# Building a Strand-and-Helix Interface on a DUF72 Domain Protein

A tryptophan sits in the middle of the target strand that anchors this site, flanked by an asparagine and a glutamine. The target is a DUF72 domain-containing protein from *Brevundimonas*, and the binder is a 65-residue minibinder.

Target sequence: MTHPIRVGVGGWTYEPWRGVFYPDKLSQKKELTHMAGRLSSIEINGTYYSSFKPDTWMKWRDETPDDFVFAVKASRFTTNRKVLVDGAGSMEIFLNQGLTLLGPKLGPINWQFMATKKFDPADFEGFLKLFQLHLRVAEWGLPHYRFCPCPRPPLSTPVFRAPNRLTATA

Starting binder sequence: MRLIIYRYPFPPEGGDYPFIVKIYEGGTRVEIRIGENKAEIEIEDEKYREEAEEIVKLVKKVFFS

The predicted pose of the binder on its target:
């Protein structure tokens, strides 16, 4: 059984789309509902710049159709660093702000690194370890799901390829 | 080179590939799909092959070992 391919864009509050994609008179408060009614996913880009309150995450959950999924762009303070592990505090803040309140609508976290960031295997490994640690704590709402083999949910679903996405980089 | 990592926190949306990694330079030059039992690497630009292979190795080491 295959997973659905989801089509979406990054963000939904974008002035150049008013009068093109959004009706000229559509209030900014209704832009998410308008977008979600026409797409099956959206990437939340504001999270690159700022944290949001739990009430905001619950509002995003409630204002979208049941079969809708958000991608979430990670905070720039987690990715835009010379040494990635120095961002441990920022990682904690980002992951604990309310992403899990989206429930089943929480899709991928998008870690977008700067074009000038050089790939350093040791730095990248440190980032992955930091990410794994905080992801388990933040996303399950527990101190840790398990420290040991960390019973992962079985990956018994069919092979899933990355869909053709309309999701733009910022 | 712009590295982009997608991590699916909940299995149903990630299926067999919880990690999707892209190397982007004026377009997708490498796309990597990494899961517990398999990985797929699609390379448009061979100059990134060593980085792509190292990324697969590290993700498997940290998340799937």
């Amino acid at each position: 059984m295959t997973h659905p391919i989801r089509v979406g864009v990054g963000g939904w509050t974008y002035e150049p789309w008013r009068g093109v994609f959004y009706p000229d008179k559509l209030s900014q408060k209704k832009e998410l509902t308008h977008m979600a009614g026409r797409l099956s996913s959206i990437e939340i880009n504001g999270t690159y710049y700022s944290s949001f309150k739990p009430d905001t995450w619950m509002k995003w959950r409630d204002e979208t159709p049941d079969d809708f999924v958000f991608a979430v762009k990670a905070s720039r303070f987690t990715t835009n660093r010379k040494v990635l592990v120095d961002g441990a505090g920022s990682m904690e803040i980002f992951l604990n702000q309310g992403l899990t309140l989206l429930g089943p609508k929480l899709g991928p976290i998008n870690w977008q690194f700067m074009a000038t960031k050089k790939f350093d295997p040791a730095d990248f490994e440190g980032f992955l370890k930091l990410f794994q640690l905080h992801l388990r704590v933040a996303e399950w709402g527990l101190p840790h799901y398990r420290f040991c083999p960390c019973p992962r949910p079985p990956l018994s679903t069919p092979v899933f390829r990355a869909p053709n996405r309309l999701t733009a980089t910022a | 080179m712009r590295l982009i990592i997608y991590r699916y926190p909940f299995p149903p949306e990630g299926g067999d590939y919880p990690f999707i990694v892209k190397i982007y330079e004026g377009g997708t030059r490498v796309e990597i799909r990494i899961g517990e039992n398999k990985a797929e690497i699609e390379i448009e630009d061979e100059k990134y092959r060593e980085e792509a292979e190292e990324i697969v190795k590290l993700v498997k080491k940290v998340f799937f070992s």

That tryptophan is the target's Trp111. In the starting model, the binder's first strand paired with the target strand around it: the backbones of Met1, Leu3, Ile5 and Arg7 bonded to those of the target's Ala115, Phe113, Trp111 and Ile109. The binder's first helix covered a greasier neighboring surface, where Ile55, Leu58, Val59, Val62 and Phe63 met target residues including Phe119, Phe124, Leu128 and Phe131. Binder Lys61 formed a salt bridge with the target's Glu125.

Every structure and every effect described here was computed, not measured in the laboratory.

## 1. Glu40Ala + Glu51Ala

Glu40, on the binder's fourth strand, had no steady target contact. Glu51, on the first helix, packed against the target's Phe119. Following Glu40Ala + Glu51Ala, the complex with the target was predicted to be far less stable, so neither swap was kept. Ala51 lost Phe119, and the binder settled in a different pose. Alanine's short side chain may have been unable to cover the phenylalanine, but the paired Glu40 swap leaves the cause open.

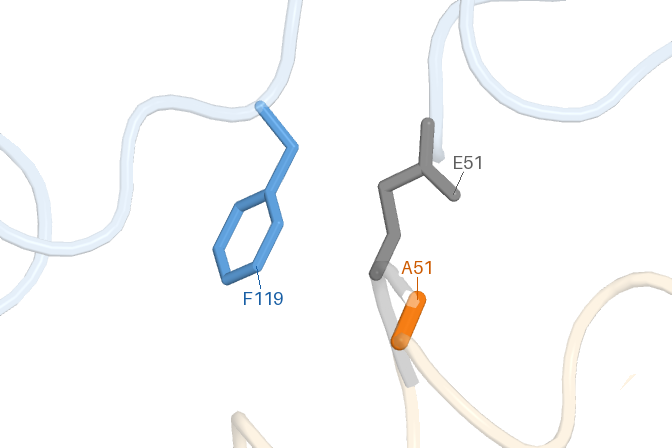
Glu51Ala near the target's Phe119, with the old side chain in gray, the new one in orange and the target in blue. In every panel, a dashed line is a polar contact in that particular model; the text goes by what most predictions agree on, which may be fewer bonds.

## 2. Ile4Ser + Ile55Tyr

Ile4, on the first strand, packed on the target's Gln112. Ile55, on the helix, packed on Phe119 and Phe124. Relative to the working design, Ile4Ser + Ile55Tyr was predicted to disfavor complex formation with the target, and the start was retained. Tyr55 kept both phenylalanines, whereas Ser4 had no steady contact. Serine was probably too small to replace isoleucine's packing on Gln112, though the pose also shifted and contacts were lost elsewhere.

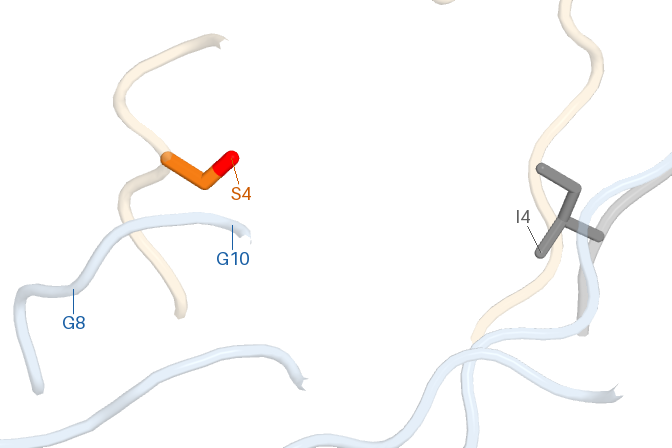
Ile4Ser near the target's Gly8 and Gly10, with the old binder laid onto the new pose.

## 3. Ile4Gln + Ile20Leu

The same Ile4, still packed on the target's Gln112, was swapped along with Ile20, a second-strand residue without steady target contact. Predicted affinity for the Ile4Gln + Ile20Leu mutant stayed about the same, and the working design was left unchanged. Gln4 packed on Gln112 and also hydrogen-bonded to it; Leu20 still made no steady contact. Glutamine is long and polar, which plausibly let it stand in for isoleucine beside another glutamine.

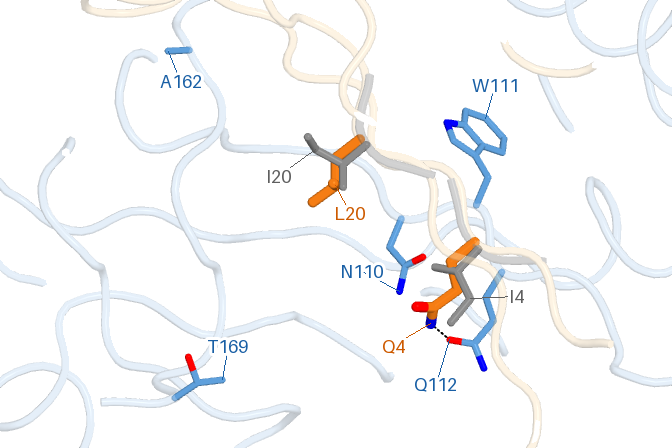
Ile4Gln and Ile20Leu, with the target's Asn110, Trp111, Gln112, Ala162 and Thr169.

## 4. Ile5Leu + Tyr6Ser

Both positions lie on the first strand. Ile5 paired with the backbone of the target's Trp111 and packed on Trp111, Phe113 and Phe124; Tyr6 packed on Pro108 and Asn110. Following Ile5Leu + Tyr6Ser, the complex with the target was predicted to be more stable, and both swaps were carried forward. Leu5 kept the backbone bond and Trp111 but lost the two phenylalanines, while Ser6 exchanged its packing for a hydrogen bond to Asn110. Small, polar serine may suit that asparagine, but the contacts do not fully explain the gain or divide it between the swaps.

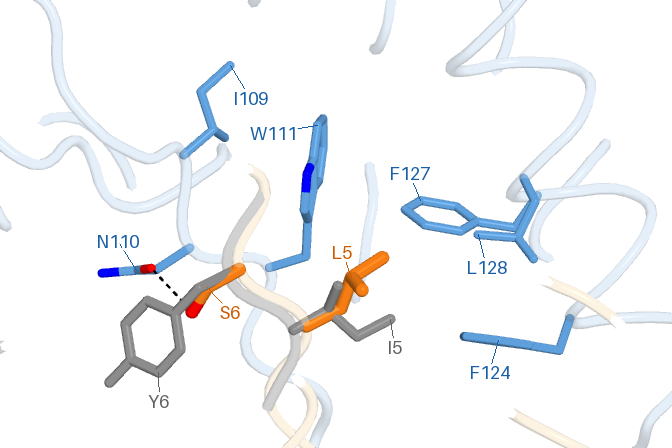
Ile5Leu and Tyr6Ser beside the target's Ile109, Asn110, Trp111, Phe124, Phe127 and Leu128, with the old binder laid onto the new pose.

## 5. Arg2Gly + Phe64Met

Arg2, near the start of the first strand, packed on the target's Gln112 and Ala115. Phe64, in the loop after the helix, had no steady target contact. Relative to the working design, Arg2Gly + Phe64Met was predicted to leave complex formation with the target about unaffected, and neither swap was adopted. Gly2 retained only a faint touch on Ala115, and Met64 remained uninvolved. Leu3 regained packing on Phe124, which may have offset the lost arginine contacts.

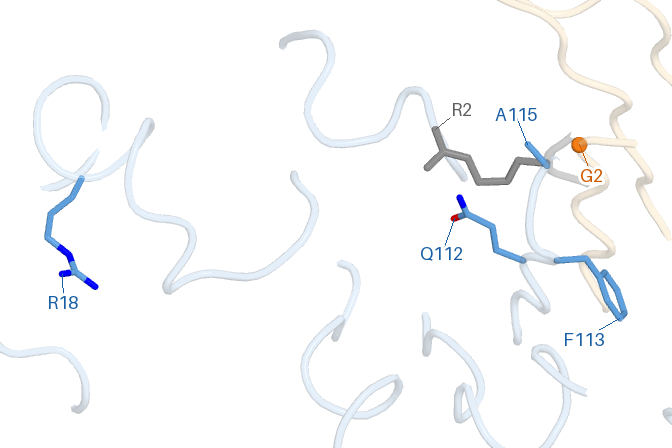
Arg2Gly with the target's Arg18, Gln112, Phe113 and Ala115.

## 6. Met1Leu + Phe10Leu

Met1 shared a backbone hydrogen bond with the target's Ala115 and packed on Phe119. Phe10, in the loop after the first strand, had no steady contact in the working design. Predicted affinity for the Met1Leu + Phe10Leu mutant stayed about the same, so the swaps were set aside. Leu1 preserved both contacts, as might be expected between two hydrophobic side chains of similar size. Leu10 gained a backbone bond with His144 and packing on Arg146, without a clear predicted benefit.

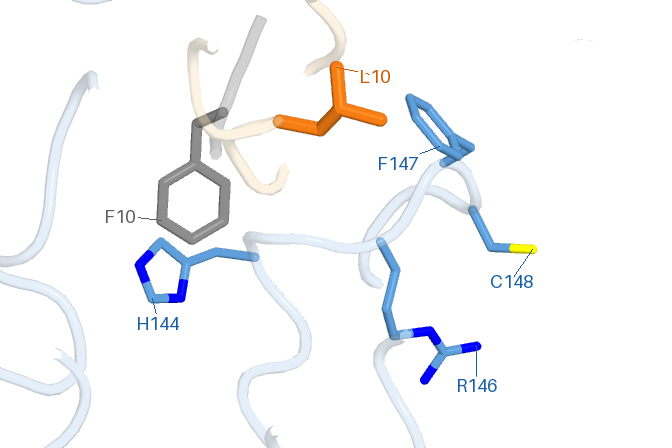
Phe10Leu near the target's His144, Arg146, Phe147 and Cys148, with the old binder laid onto the new pose.

## 7. Glu13Asp + Glu54Lys

Glu13, in a loop, had no steady contact in the working design. Glu54, on the helix, packed on the target's Phe119 and Pro121. Following Glu13Asp + Glu54Lys, the complex with the target was predicted to be less stable, and the working design stayed in place. Lys54 kept Phe119 but lost Pro121, and Asp13 made no steady contact. The lost packing may have contributed, though it is a modest change and the pose also shifted.

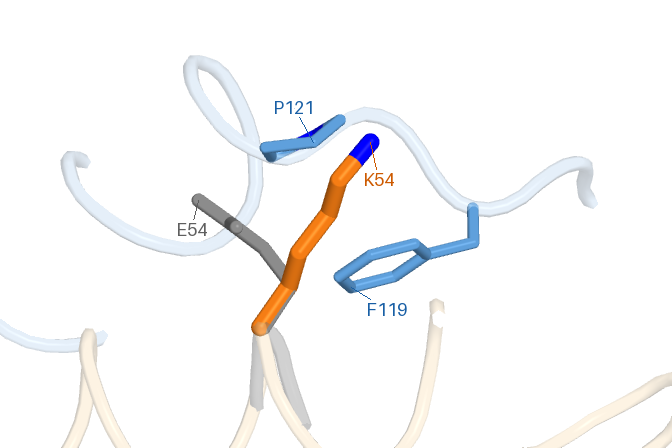
Glu54Lys near the target's Phe119 and Pro121, with the old binder laid onto the new pose.

## 8. Leu58Lys + Val62His

These helix residues faced the target together. Leu58 packed on Pro121, Phe124 and Glu125; Val62 packed on Leu128, Lys129 and Gln132, and its backbone hydrogen-bonded to Gln132. Relative to the working design, Leu58Lys + Val62His was predicted to strongly disfavor complex formation with the target, and both swaps were dropped. No reliable placement emerged, so no new contacts can be assigned. Putting a charged lysine and a bulkier, polar histidine into this largely hydrophobic patch plausibly disrupted it, but their separate effects are unknown.

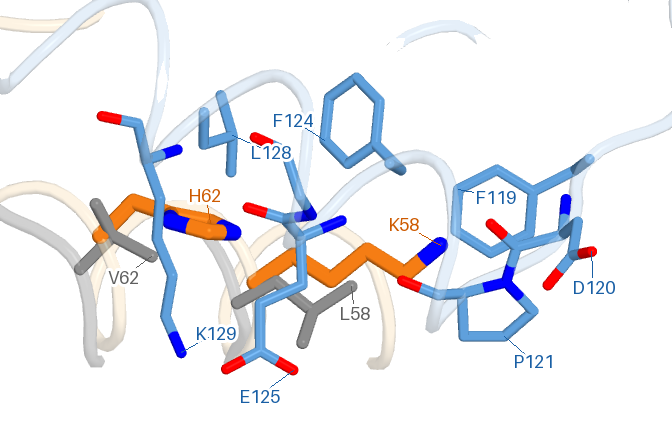
Leu58Lys and Val62His on the earlier design's pose, near target residues Phe119 to Gly126, Leu128 and Lys129.

## 9. Glu51Leu + Glu54Trp

Glu51 packed on the target's Phe119, and Glu54 on Phe119 and Pro121. Predicted affinity for the Glu51Leu + Glu54Trp mutant stayed about the same, and the glutamates remained in the working design. Leu51 kept Phe119, while Trp54 kept only Pro121. Larger hydrophobic side chains could maintain part of this surface, but Ile55 lost its packing on Phe124, which may have limited any benefit.

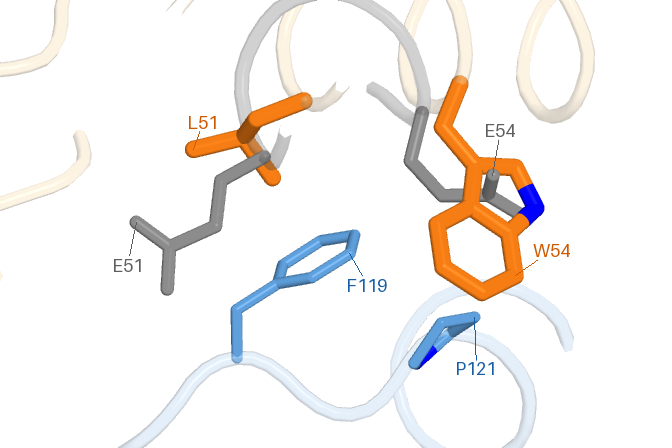
Glu51Leu and Glu54Trp with the target's Phe119 and Pro121.

## 10. Glu13Gln + Phe63Thr

Loop residue Glu13 again had no steady contact. Phe63, near the end of the helix, packed on the target's Leu128, Phe131 and Gln132. Following Glu13Gln + Phe63Thr, the complex with the target was predicted to be far less stable, and neither swap advanced. Thr63 only grazed Gln132, and the Val62 backbone bond to that glutamine also disappeared. Threonine probably lacked the bulk to fill phenylalanine's place; Gln13 still made no steady contact.

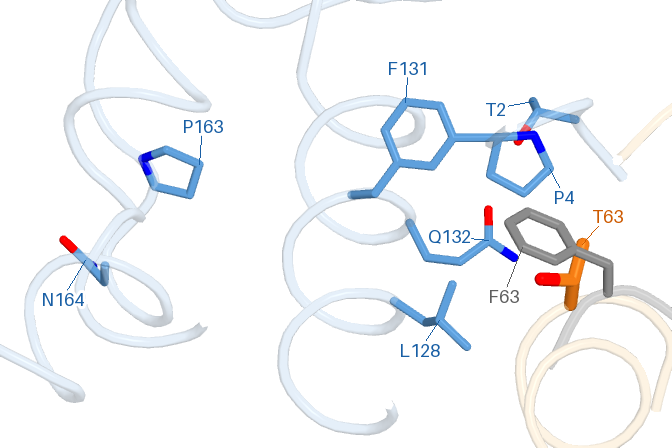
Phe63Thr near target residues including Leu128, Phe131 and Gln132.

## 11. Arg7Pro + Tyr8Ala

Arg7, on the first strand, bonded through its backbone to the target's Ile109 and packed on Phe131. Tyr8, just beyond it, packed on Pro108. Relative to the working design, Arg7Pro + Tyr8Ala was predicted to strongly disfavor complex formation with the target, and the original pair was retained. Pro7 packed on Leu106, Ile109, Trp140 and Phe147 but lost the backbone bond, while Ala8 made only faint contacts. Proline has no backbone N–H, a likely handicap in a pairing strand, although the loss of tyrosine may also have mattered.

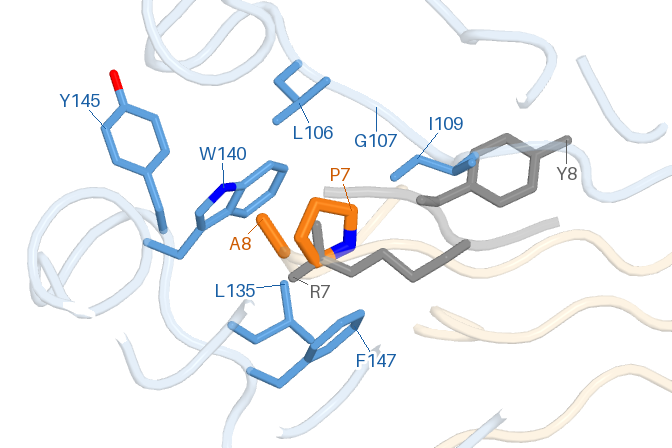
Arg7Pro and Tyr8Ala near target residues including Leu106, Ile109, Trp140 and Phe147, with the old binder laid onto the new pose.

## 12. Leu3Arg + Leu58Met

Leu3, on the first strand, paired with the backbone of the target's Phe113 and packed on its side chain. Leu58, on the helix, packed on Pro121, Phe124 and Glu125. Predicted affinity for the Leu3Arg + Leu58Met mutant went down sharply, and both leucines stayed. Arg3 had no steady contact, whereas Met58 kept its predecessor's contacts and added Leu128. The pose was different, and arginine's charge was probably a poor match for the hydrophobic surroundings of Leu3.

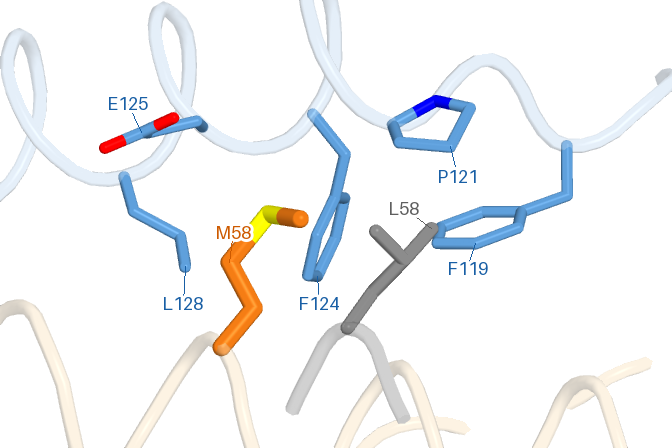
Leu58Met with the target's Phe119, Pro121, Phe124, Glu125 and Leu128.

## 13. Phe19Gln + Phe63Met

Phe19, on the second strand, only lightly touched the target's Phe131. Phe63 packed on Leu128, Phe131 and Gln132. Following Phe19Gln + Phe63Met, the complex with the target was predicted to be far less stable, so the phenylalanines remained. Met63 held on to Phe131 alone, Gln19 made no steady contact, and the pose changed. Losing phenylalanine's aromatic ring at position 63 may have weakened the packing, but the Phe19 swap could have contributed.

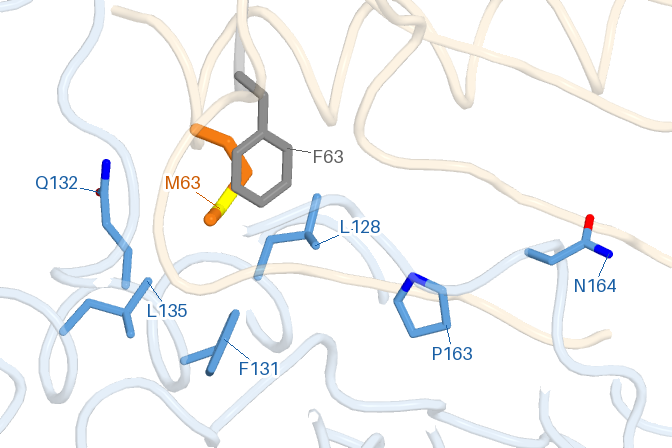
Phe63Met near target residues including Leu128, Phe131, Gln132 and Leu135.

## 14. Arg7Tyr + Phe10Tyr

Arg7 paired with the backbone of the target's Ile109 and packed on Phe131; Phe10 had no steady contact. Relative to the working design, Arg7Tyr + Phe10Tyr was predicted to favor complex formation with the target, and both tyrosines were carried forward. Tyr7 kept the old contacts and added Leu135, while Tyr10 packed on Arg152. An aromatic residue plausibly suits the hydrophobic Phe131–Leu135 surface, but the gain cannot be assigned to either swap alone.

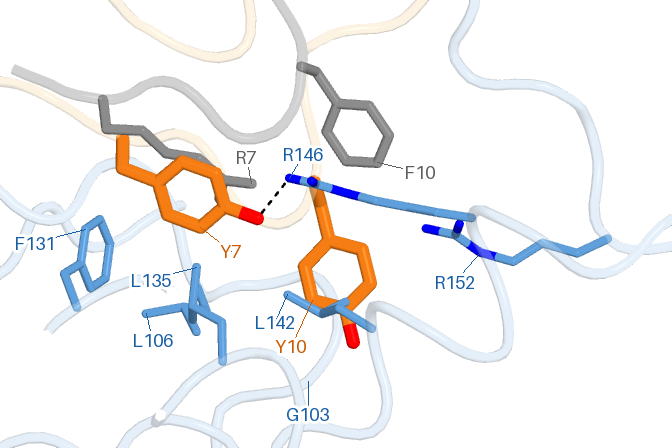
Arg7Tyr and Phe10Tyr near target residues including Phe131, Leu135 and Arg152.

## 15. Leu3Met + Lys22Arg

Leu3 still paired with and packed on the target's Phe113. Lys22, on the second strand, had no steady target contact. Predicted affinity for the Leu3Met + Lys22Arg mutant stayed about the same, and the working design did not change. Met3 preserved the Phe113 contacts and added Phe124; Arg22 remained uninvolved. Methionine is also hydrophobic, which probably made it an acceptable substitute.

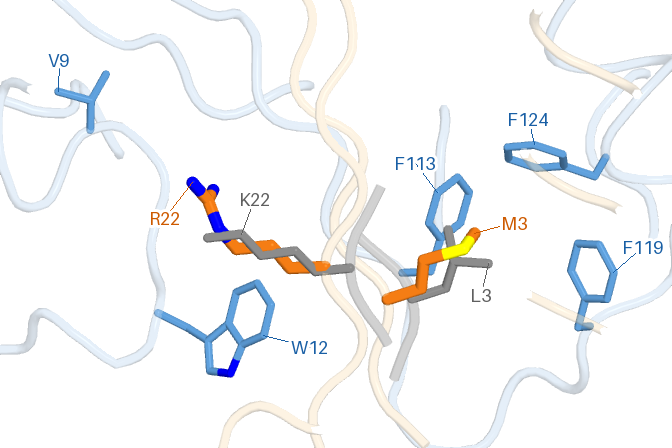
Leu3Met and Lys22Arg, with target residues including Trp12, Phe113, Phe119 and Phe124.

## 16. Leu3Met + Glu51Lys

Leu3 had the same Phe113 contacts, and Glu51 packed on the target's Phe119. Following Leu3Met + Glu51Lys, the complex with the target was predicted to be about equally stable, and neither swap was kept. Met3 again added Phe124, and Lys51 still reached Phe119. Lysine's long side chain may have preserved that packing despite its reversed charge, while Glu54 and Ile55 each lost a contact nearby.

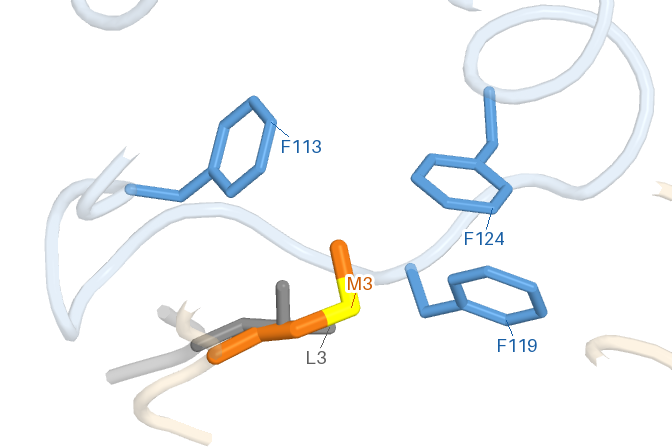
Leu3Met with the target's Phe113, Phe119 and Phe124.

## 17. Gly14His + Val62Thr

Gly14, in a loop, faintly touched the target's Phe160. Val62 packed on Leu128, Lys129 and Gln132, with its backbone bonded to Gln132. Relative to the working design, Gly14His + Val62Thr was predicted to leave complex formation with the target about unaffected, and the original residues stayed. Thr62 kept every listed Val62 contact, probably because the two side chains are similar in size. His14 made no steady contact.

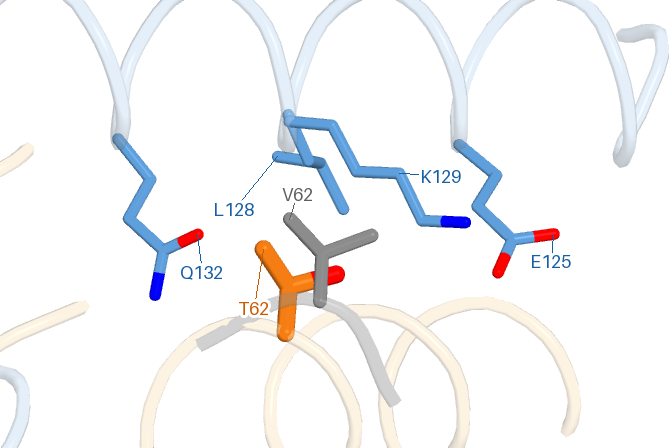
Val62Thr with the target's Glu125, Leu128, Lys129 and Gln132.

## 18. Glu13Leu + Lys61Arg

Glu13 now lightly touched the target's His3 and Phe160. Lys61, on the helix, packed on Glu125 and formed a salt bridge with it. Predicted affinity for the Glu13Leu + Lys61Arg mutant stayed about the same, and neither swap was adopted. Leu13 packed on Leu155, while Arg61 kept the salt bridge but lost the packing. Arginine's positive charge plausibly explains why the acidic partner was retained.

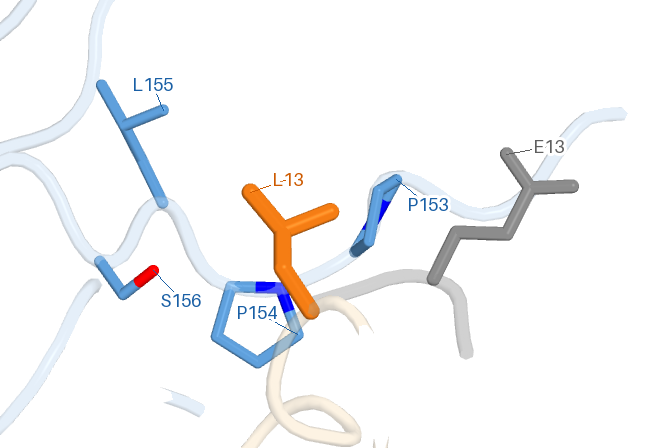
Glu13Leu near the target's Pro153, Pro154, Leu155 and Ser156, with the old binder laid onto the new pose.

## The resulting design

The best design carried Ile5Leu + Tyr6Ser + Arg7Tyr + Phe10Tyr. Its predicted binding was far better than the start's, with a confidently modelled interface.

Final binder sequence: MRLILSYYPYPPEGGDYPFIVKIYEGGTRVEIRIGENKAEIEIEDEKYREEAEEIVKLVKKVFFS

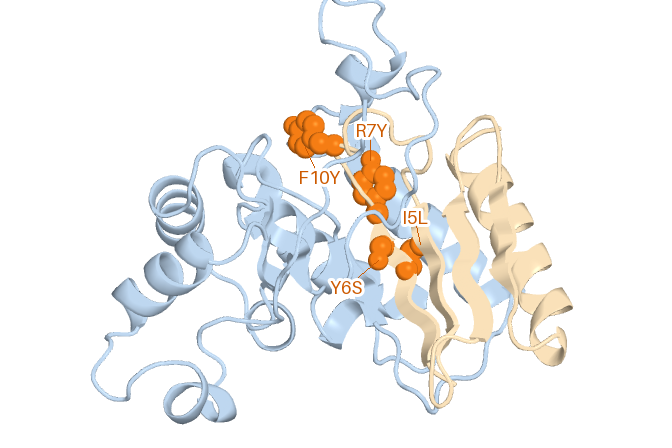
The whole final complex, with the target in pale blue, the binder in pale orange and side chains that differ from the start as orange spheres.

## What this target wants from a binder

The predictions favored a first strand that pairs with the target's Ile109–Phe113 stretch. Binder position 3 wanted a hydrophobic side chain: leucine and methionine served, while the mutant containing arginine fared far worse. At position 4, isoleucine or glutamine could cover Gln112; serine lost that contact in a weaker mutant. Leu5 with Ser6, and later Tyr7 with Tyr10, accompanied the two gains, but each pair should be treated as a unit. Proline at position 7 is best avoided, with the caution that it was tested alongside Tyr8Ala.

On the helix, the predictions favored hydrophobic residues at 58 and 63. Phenylalanine is the safest choice at 63, since both mutants replacing it fared far worse. Position 62 accepted threonine, but histidine there alongside Lys58 did badly. Position 51 needed enough reach to cover Phe119: glutamate, leucine and lysine managed it, while alanine did not. Position 54 gave no simple rule. A positive charge at 61 suits Glu125, and lysine or arginine could supply it. Arg2 and loop position 13 looked more open to change, although paired swaps leave their individual effects uncertain.